# Swapping side chains on a nanobody against YbeY

The surface this nanobody covers on endoribonuclease YbeY, from Dehalococcoidia, combines a loop with exposed backbone and a neighbouring helix whose hydrophobic side chains are bordered by acidic ones.

Target sequence: MSILHSCAIMSTMEIDILFDDGFEGCLDEEWLHVIIESALKAENAGDNIEMSLLVTGQERIHRLNKEYRKIDKPTDVLSFAMEDEYHSEDGEDLSFVGFADDVRHLGEVIISFPQAIMQAEDHRHSVKKEVVILIIHGVLHLLGYDHMEDGEADIMEAREKIILESLSGDLL

Starting nanobody: QVQLVESGGGLVQAGGSLRLSCAASGSDFSSYDFGWYRQAPGKQRELVAAIYSKGGIYYADSVKGRFTLSRDNAKNTVYLQMNSLKPEDTAVYYCNVFNTGNYWGQGTQVTVSS

Predicted structure:
């Protein structure tokens, strides 16, 4: 089979998965890719998407939480959405911005693997399931969901549950 | 089910060494990912070191160069060699398996006197 067939099958989502030093091998990279892709597809996010996932520990996520959220403690997941899409000064381009000929850069999701382990015990489920929950949460934030307001939180929680329930038992 | 039993804790002077052992039950020891956690009174539990079945070892910055994690598949045991111990290493140390469920041992006390 030609390289062109392989490119066509794989061409549209660019999901970069990074492990901090010491976290290589803690999770299967291919599995993480499938989870993120599934969440994006369930949200109909489109095909021209770029985002990244960083798997890290308590120290780095603590520093990021303090620096960017002004909260001086570790957390389980952070999402850094890119600034708003490129804004055209021409009103006719509003549909063009929403109609992505360009790669849509969603941003980065960062999870603390040690925190996921502790939370899985607290929640009485597997670490893999906890990681999936954190990834879905982070991806929804990159897609613009928020939970600061009461109505927004209810909508986001409903989507998280739907996505989680849509995943194959083989993935969990 | 996986059952985990920690041993090797005790009282030691600062600068001393201890070796913790975690014996694991179960038919798939070589496939388990292990973590050592510690918890001092009034503090959150923290991950100290982890050894993955696919390869790789993580050490927390606070113990890098002083602690060494290893596994012995023939004895179904994971070891945490703790050298150059400091009073701040005083805690209950827990062994954990986290990639096939989430299983914890009972913990073993390590006390480092100044």

Numbering is sequential along each chain and follows no antibody scheme. In the binder's CDR2, Y52 and Y58 meet the target loop around G22–C26. In CDR3, F98 rests against target helix residues F113 and I117, and the binder's framework also contacts that helix.

All structures here are computed rather than measured, and every verdict on binding comes from a prediction of the interface. Each round makes swaps in the template, the best binder so far, and is judged against it.

## Round 1: I57T, F98E, N102G

Together, I57T, F98E and N102G rank far worse. In the template, I57 grazes target G22, F98 lies against target F113 and I117, and N102 hydrogen-bonds to the I117 backbone. The variant cannot be placed reliably. A charge beside hydrophobic residues may be costly, but the swaps are not tested separately.

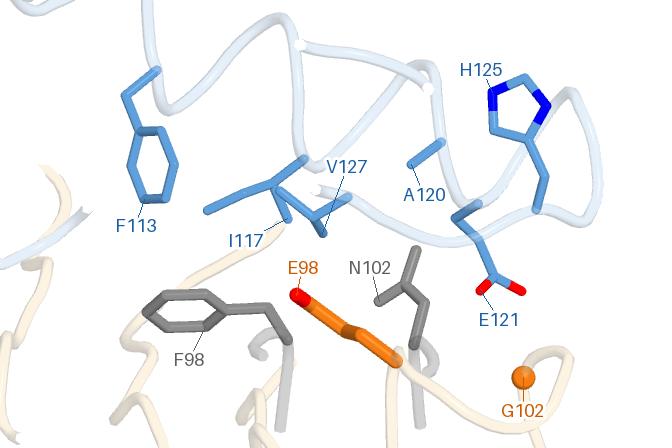
F98E and N102G near target F113 and I117, with old side chains gray, new ones orange and target residues blue. Throughout, dashed lines are the polar contacts of just the one model drawn; the discussion ignores those that don't recur across predictions.

## Round 2: F98W

The predicted effect of F98W is strongly positive, and it enters the template. Tryptophan keeps phenylalanine's partners, target F113 and I117, and its larger ring may cover them more fully. The framework gains contacts too: binder Y37 reaches target P114, while binder R45 meets target M118 and makes a backbone hydrogen bond with target Q58.

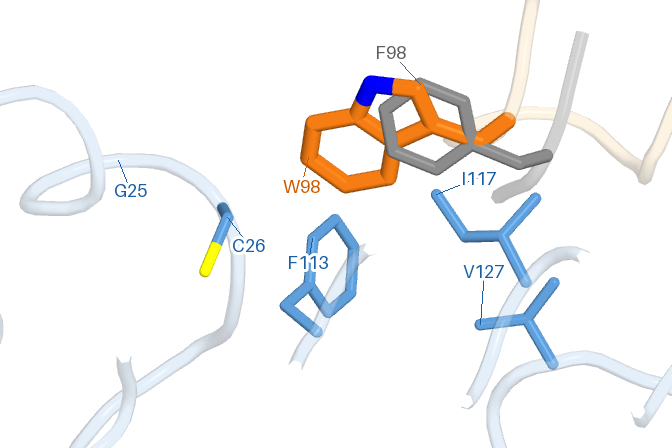
F98W beside target F113, I117 and V127.

## Round 3: Y52F, Y58N, N102V

With Y52F, Y58N and N102V, the design ranks better, and all three carry forward. Losing its hydroxyl, position 52 gives up a hydrogen bond to the target G22 backbone, keeps target G25 and C26, and gains aromatic neighbours in target F23 and F113. N58 preserves tyrosine's contacts with target G22 and F23 and adds a hydrogen bond to the target D21 backbone.

V102 trades asparagine's contacts with target I117 and V127 for packing against target E121, while binder W98 picks up V127. The gain belongs to the set as a whole.

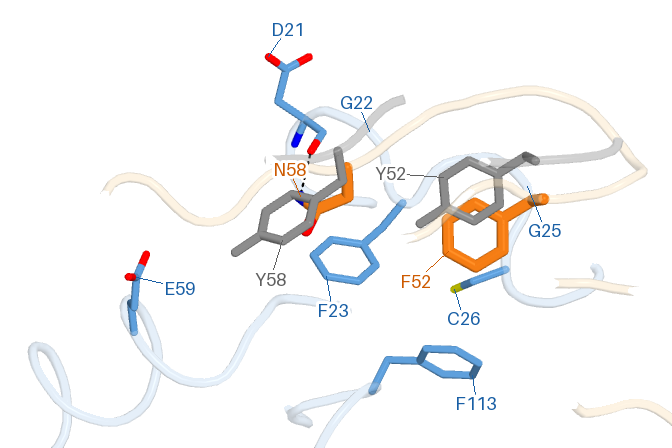
Y52F and Y58N with target D21, G22, F23 and F113.

## Round 4: G56S, N58V, N96H

G56S, N58V and N96H have a large negative predicted effect. Originally G56 just brushes target G22, as N96 does target I117. Valine lacks the amide with which N58 can bond to the target D21 backbone. That may contribute, but the new contacts are uncertain.

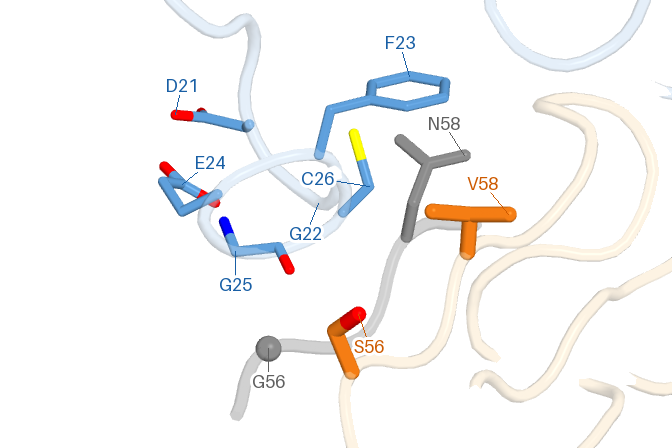
N58V and G56S along target residues D21–C26.

## Round 5: W98L

W98L ranks far worse. Tryptophan spans target F113, I117 and V127, whereas the leucine variant finds no dependable placement. Hydrophobicity alone is apparently insufficient here.

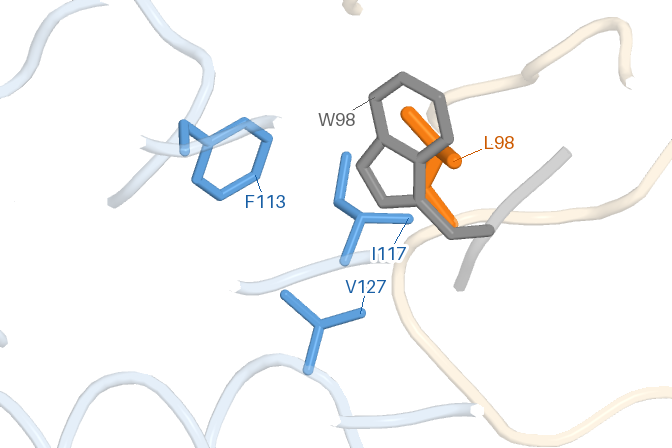
W98L facing target F113, I117 and V127.

## Round 6: T100R

For T100R, the predicted effect is strongly negative. Threonine has no lasting contact with the target and the arginine variant's docking is uncertain, so the contacts leave this loss unexplained.

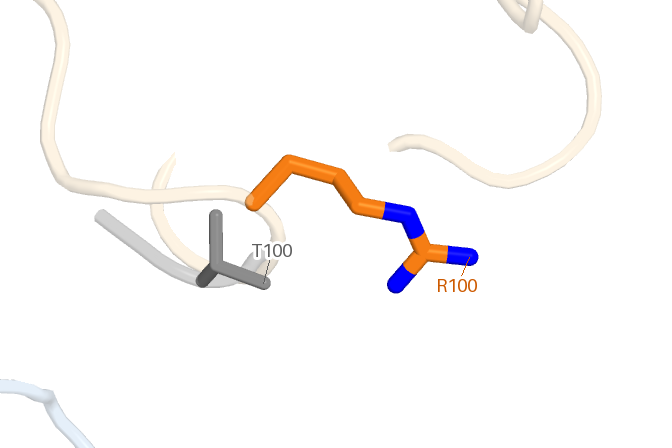
T100R laid onto the template's pose, with no target residue close enough to draw.

## Round 7: D33Y, I57V, N58Y

Combining D33Y, I57V and N58Y ranks far worse and yields no trustworthy complex. In the template, D33 skims target C26, I57 skims target G22, and N58 bonds to the target D21 backbone. Earlier templates accommodate Y58, so the other swaps or its changed surroundings may matter.

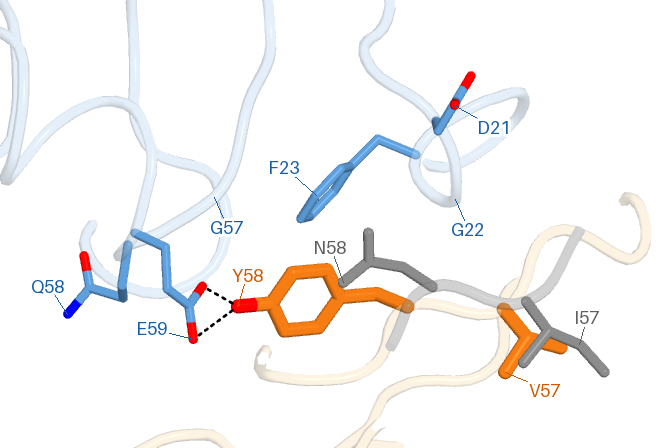
N58Y and I57V near target D21, G22 and F23.

## Round 8: F52Q, I57T, W98R

The predicted effect of F52Q, I57T and W98R is large and negative, with no clear binding geometry. I57 is only marginally in contact, but F52 and W98 both press on target F113. Replacing both rings with polar or charged groups plausibly leaves that patch poorly covered.

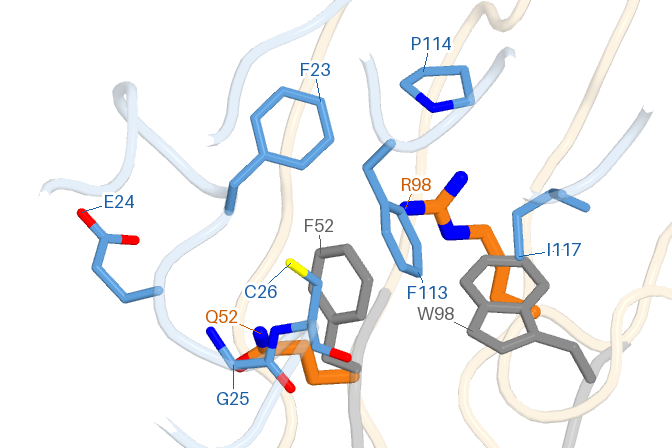
F52Q and W98R laid onto the template's pose, near target F23, F113 and I117.

## Round 9: F52P, T100K, V102T

The variant carrying F52P, T100K and V102T ranks far worse, and its contacts cannot be assigned. Proline removes the ring touching target F23 and F113 and may distort CDR2. Lysine adds charge at a position without a steady partner, and threonine replaces the valine against target E121. Any of these could contribute.

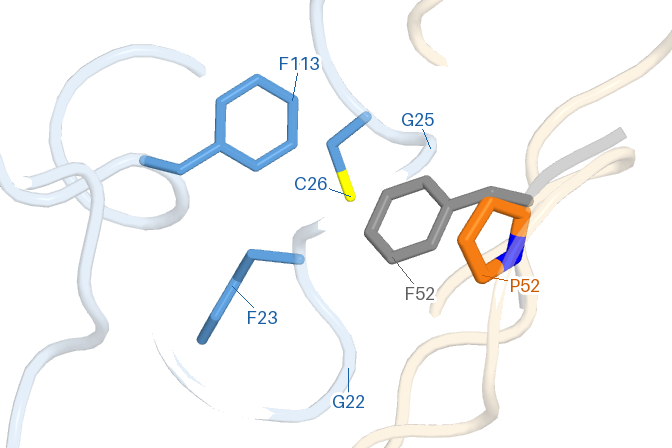
F52P beside target F23, C26 and F113.

## Round 10: T100V

T100V ranks far worse. Neither side chain holds a target contact, yet binder F52 loses target F113 while binder Q44 gains target P74. Since valine resembles threonine in shape, the hydroxyl may help organize CDR3, affecting the interface indirectly.

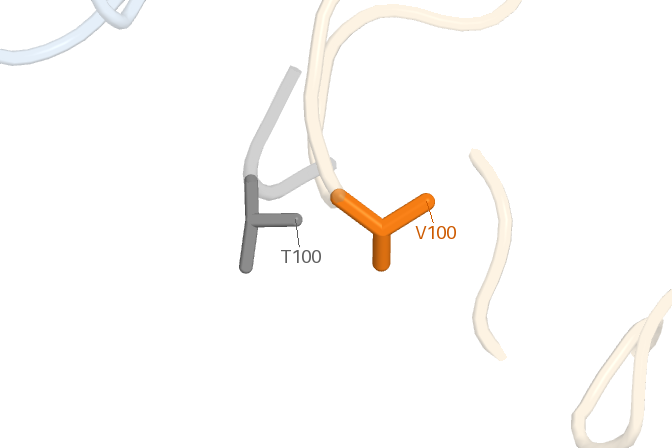
T100V, with no target residue near enough to show.

## Round 11: F52T

F52T has a strongly negative predicted effect and leaves the binder's placement unresolved. Phenylalanine bridges target F23, G25, C26 and F113, a span that small, polar threonine probably cannot fill.

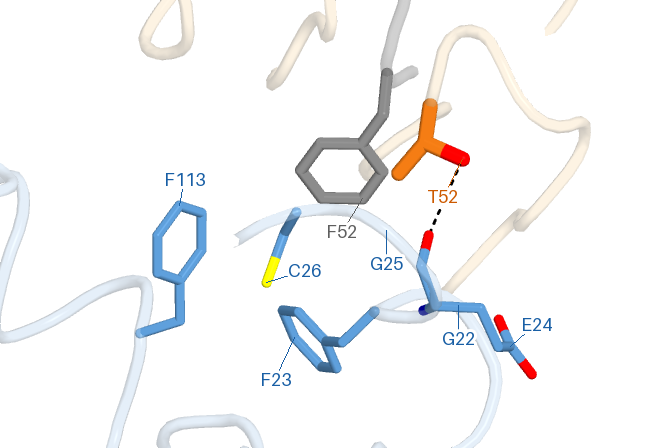
F52T among target F23, G25, C26 and F113.

## Round 12: F52Y

Restoring tyrosine with F52Y ranks far worse. The ring still meets target G25 and C26 but loses F23 and F113, and binder L47 also parts from target F23. In this template, the hydroxyl seems to keep the ring from settling among the target's aromatic side chains.

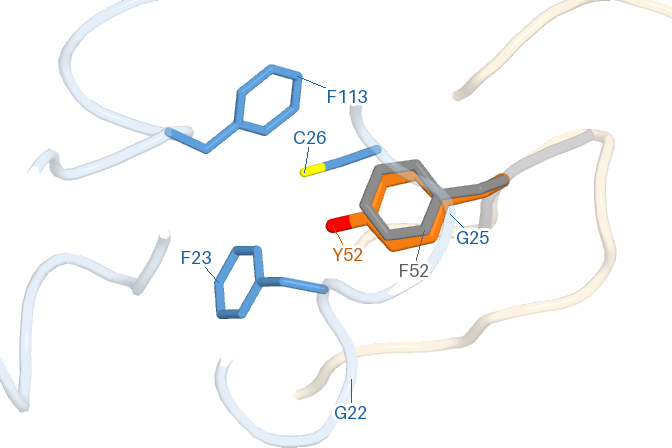
F52Y with target F23, G25, C26 and F113.

## Round 13: W98N

The predicted effect of W98N is positive, making this the new template. Asparagine retains target I117 and V127 but releases F113. Binder G55 gains a backbone-to-backbone hydrogen bond with target G25, while binder Y37 loses its bond to the target P114 backbone and binder V102 leaves target E121.

The binder may be reseating against the loop. Smaller size alone cannot explain the gain, however, because leucine ranks so poorly.

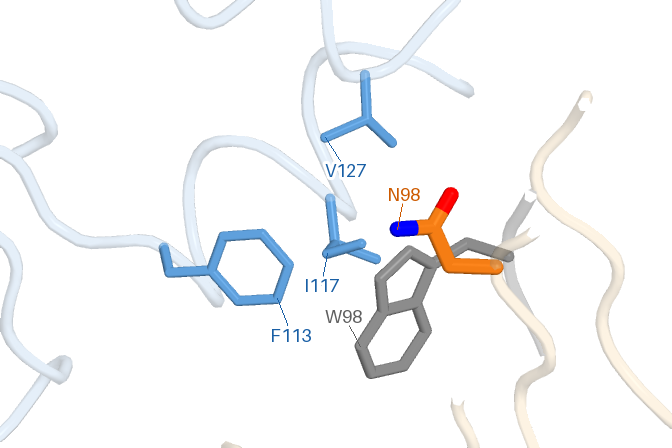
W98N next to target F113, I117 and V127.

## Round 14: K54E, N98V, V102Y

K54E, N98V and V102Y together rank far worse, giving no reliable arrangement. K54 lightly touches target G25, L27 and D28, so glutamate might be repelled by D28. N98 and V102 both contact target I117, where branching or extra bulk might also disturb the fit.

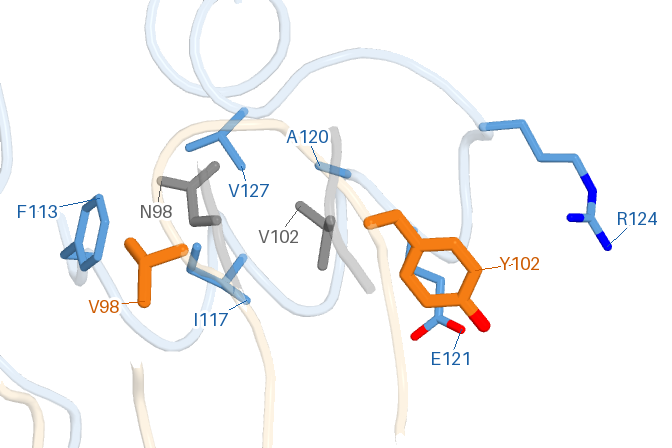
V102Y and N98V laid onto the template's pose, near target I117, E121 and V127.

## Round 15: F52I, G55R, N58S

With F52I, G55R and N58S, the predicted effect is strongly negative and the docking uncertain. All three positions normally grip the target loop: F52 by packing, G55 by bonding to target G25, and N58 by bonding to target D21. A lost ring, added bulk and shorter reach are each possible causes.

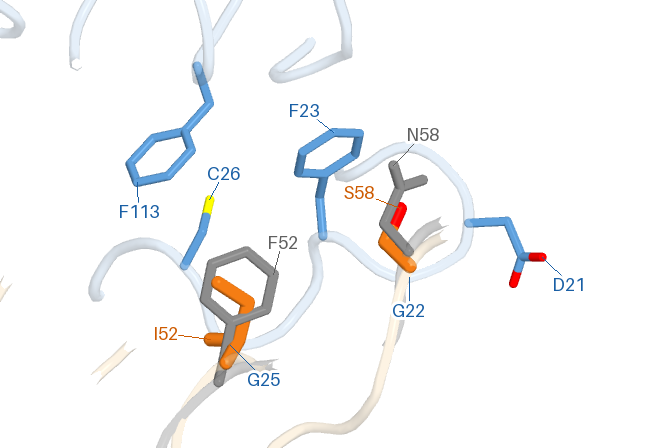
F52I and N58S laid onto the template's pose, near target D21, F23 and F113.

## The resulting design

The best design comes from round 13 and ranks far better than the start. It carries Y52F, Y58N, F98N (by way of tryptophan) and N102V, and its interface is predicted with confidence.

Final nanobody: QVQLVESGGGLVQAGGSLRLSCAASGSDFSSYDFGWYRQAPGKQRELVAAIFSKGGINYADSVKGRFTLSRDNAKNTVYLQMNSLKPEDTAVYYCNVNNTGVYWGQGTQVTVSS

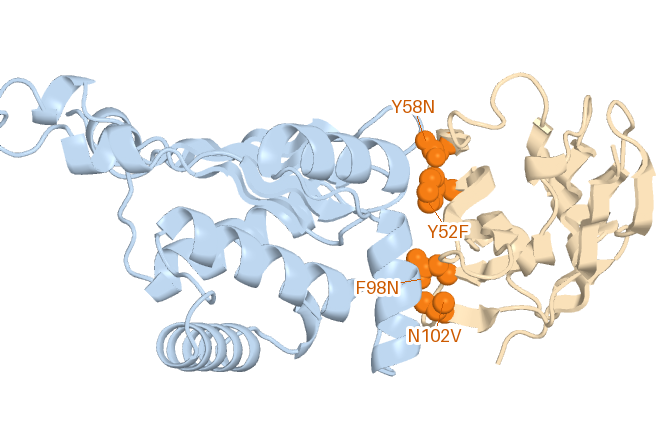
The final complex, with the target pale blue, the binder pale orange and side chains that differ from the start as orange spheres.

## What this target wants

At the target loop, the predictions favor binder F52, a ring without a hydroxyl that reaches target F23 and F113. They also favor keeping binder G55 and N58, which bond to the loop's backbone, though neither is tested alone.

Around target I117, they favor asparagine at binder position 98, ahead of tryptophan, with V102 alongside. Binder framework residues Y37, L47 and W104 supply hydrophobic cover for the helix, and binder D61 forms a salt bridge with target R63.

The predictions argue against tyrosine or threonine at binder position 52, leucine at 98, and arginine or valine at 100, where threonine is preferred despite having no steady target contact.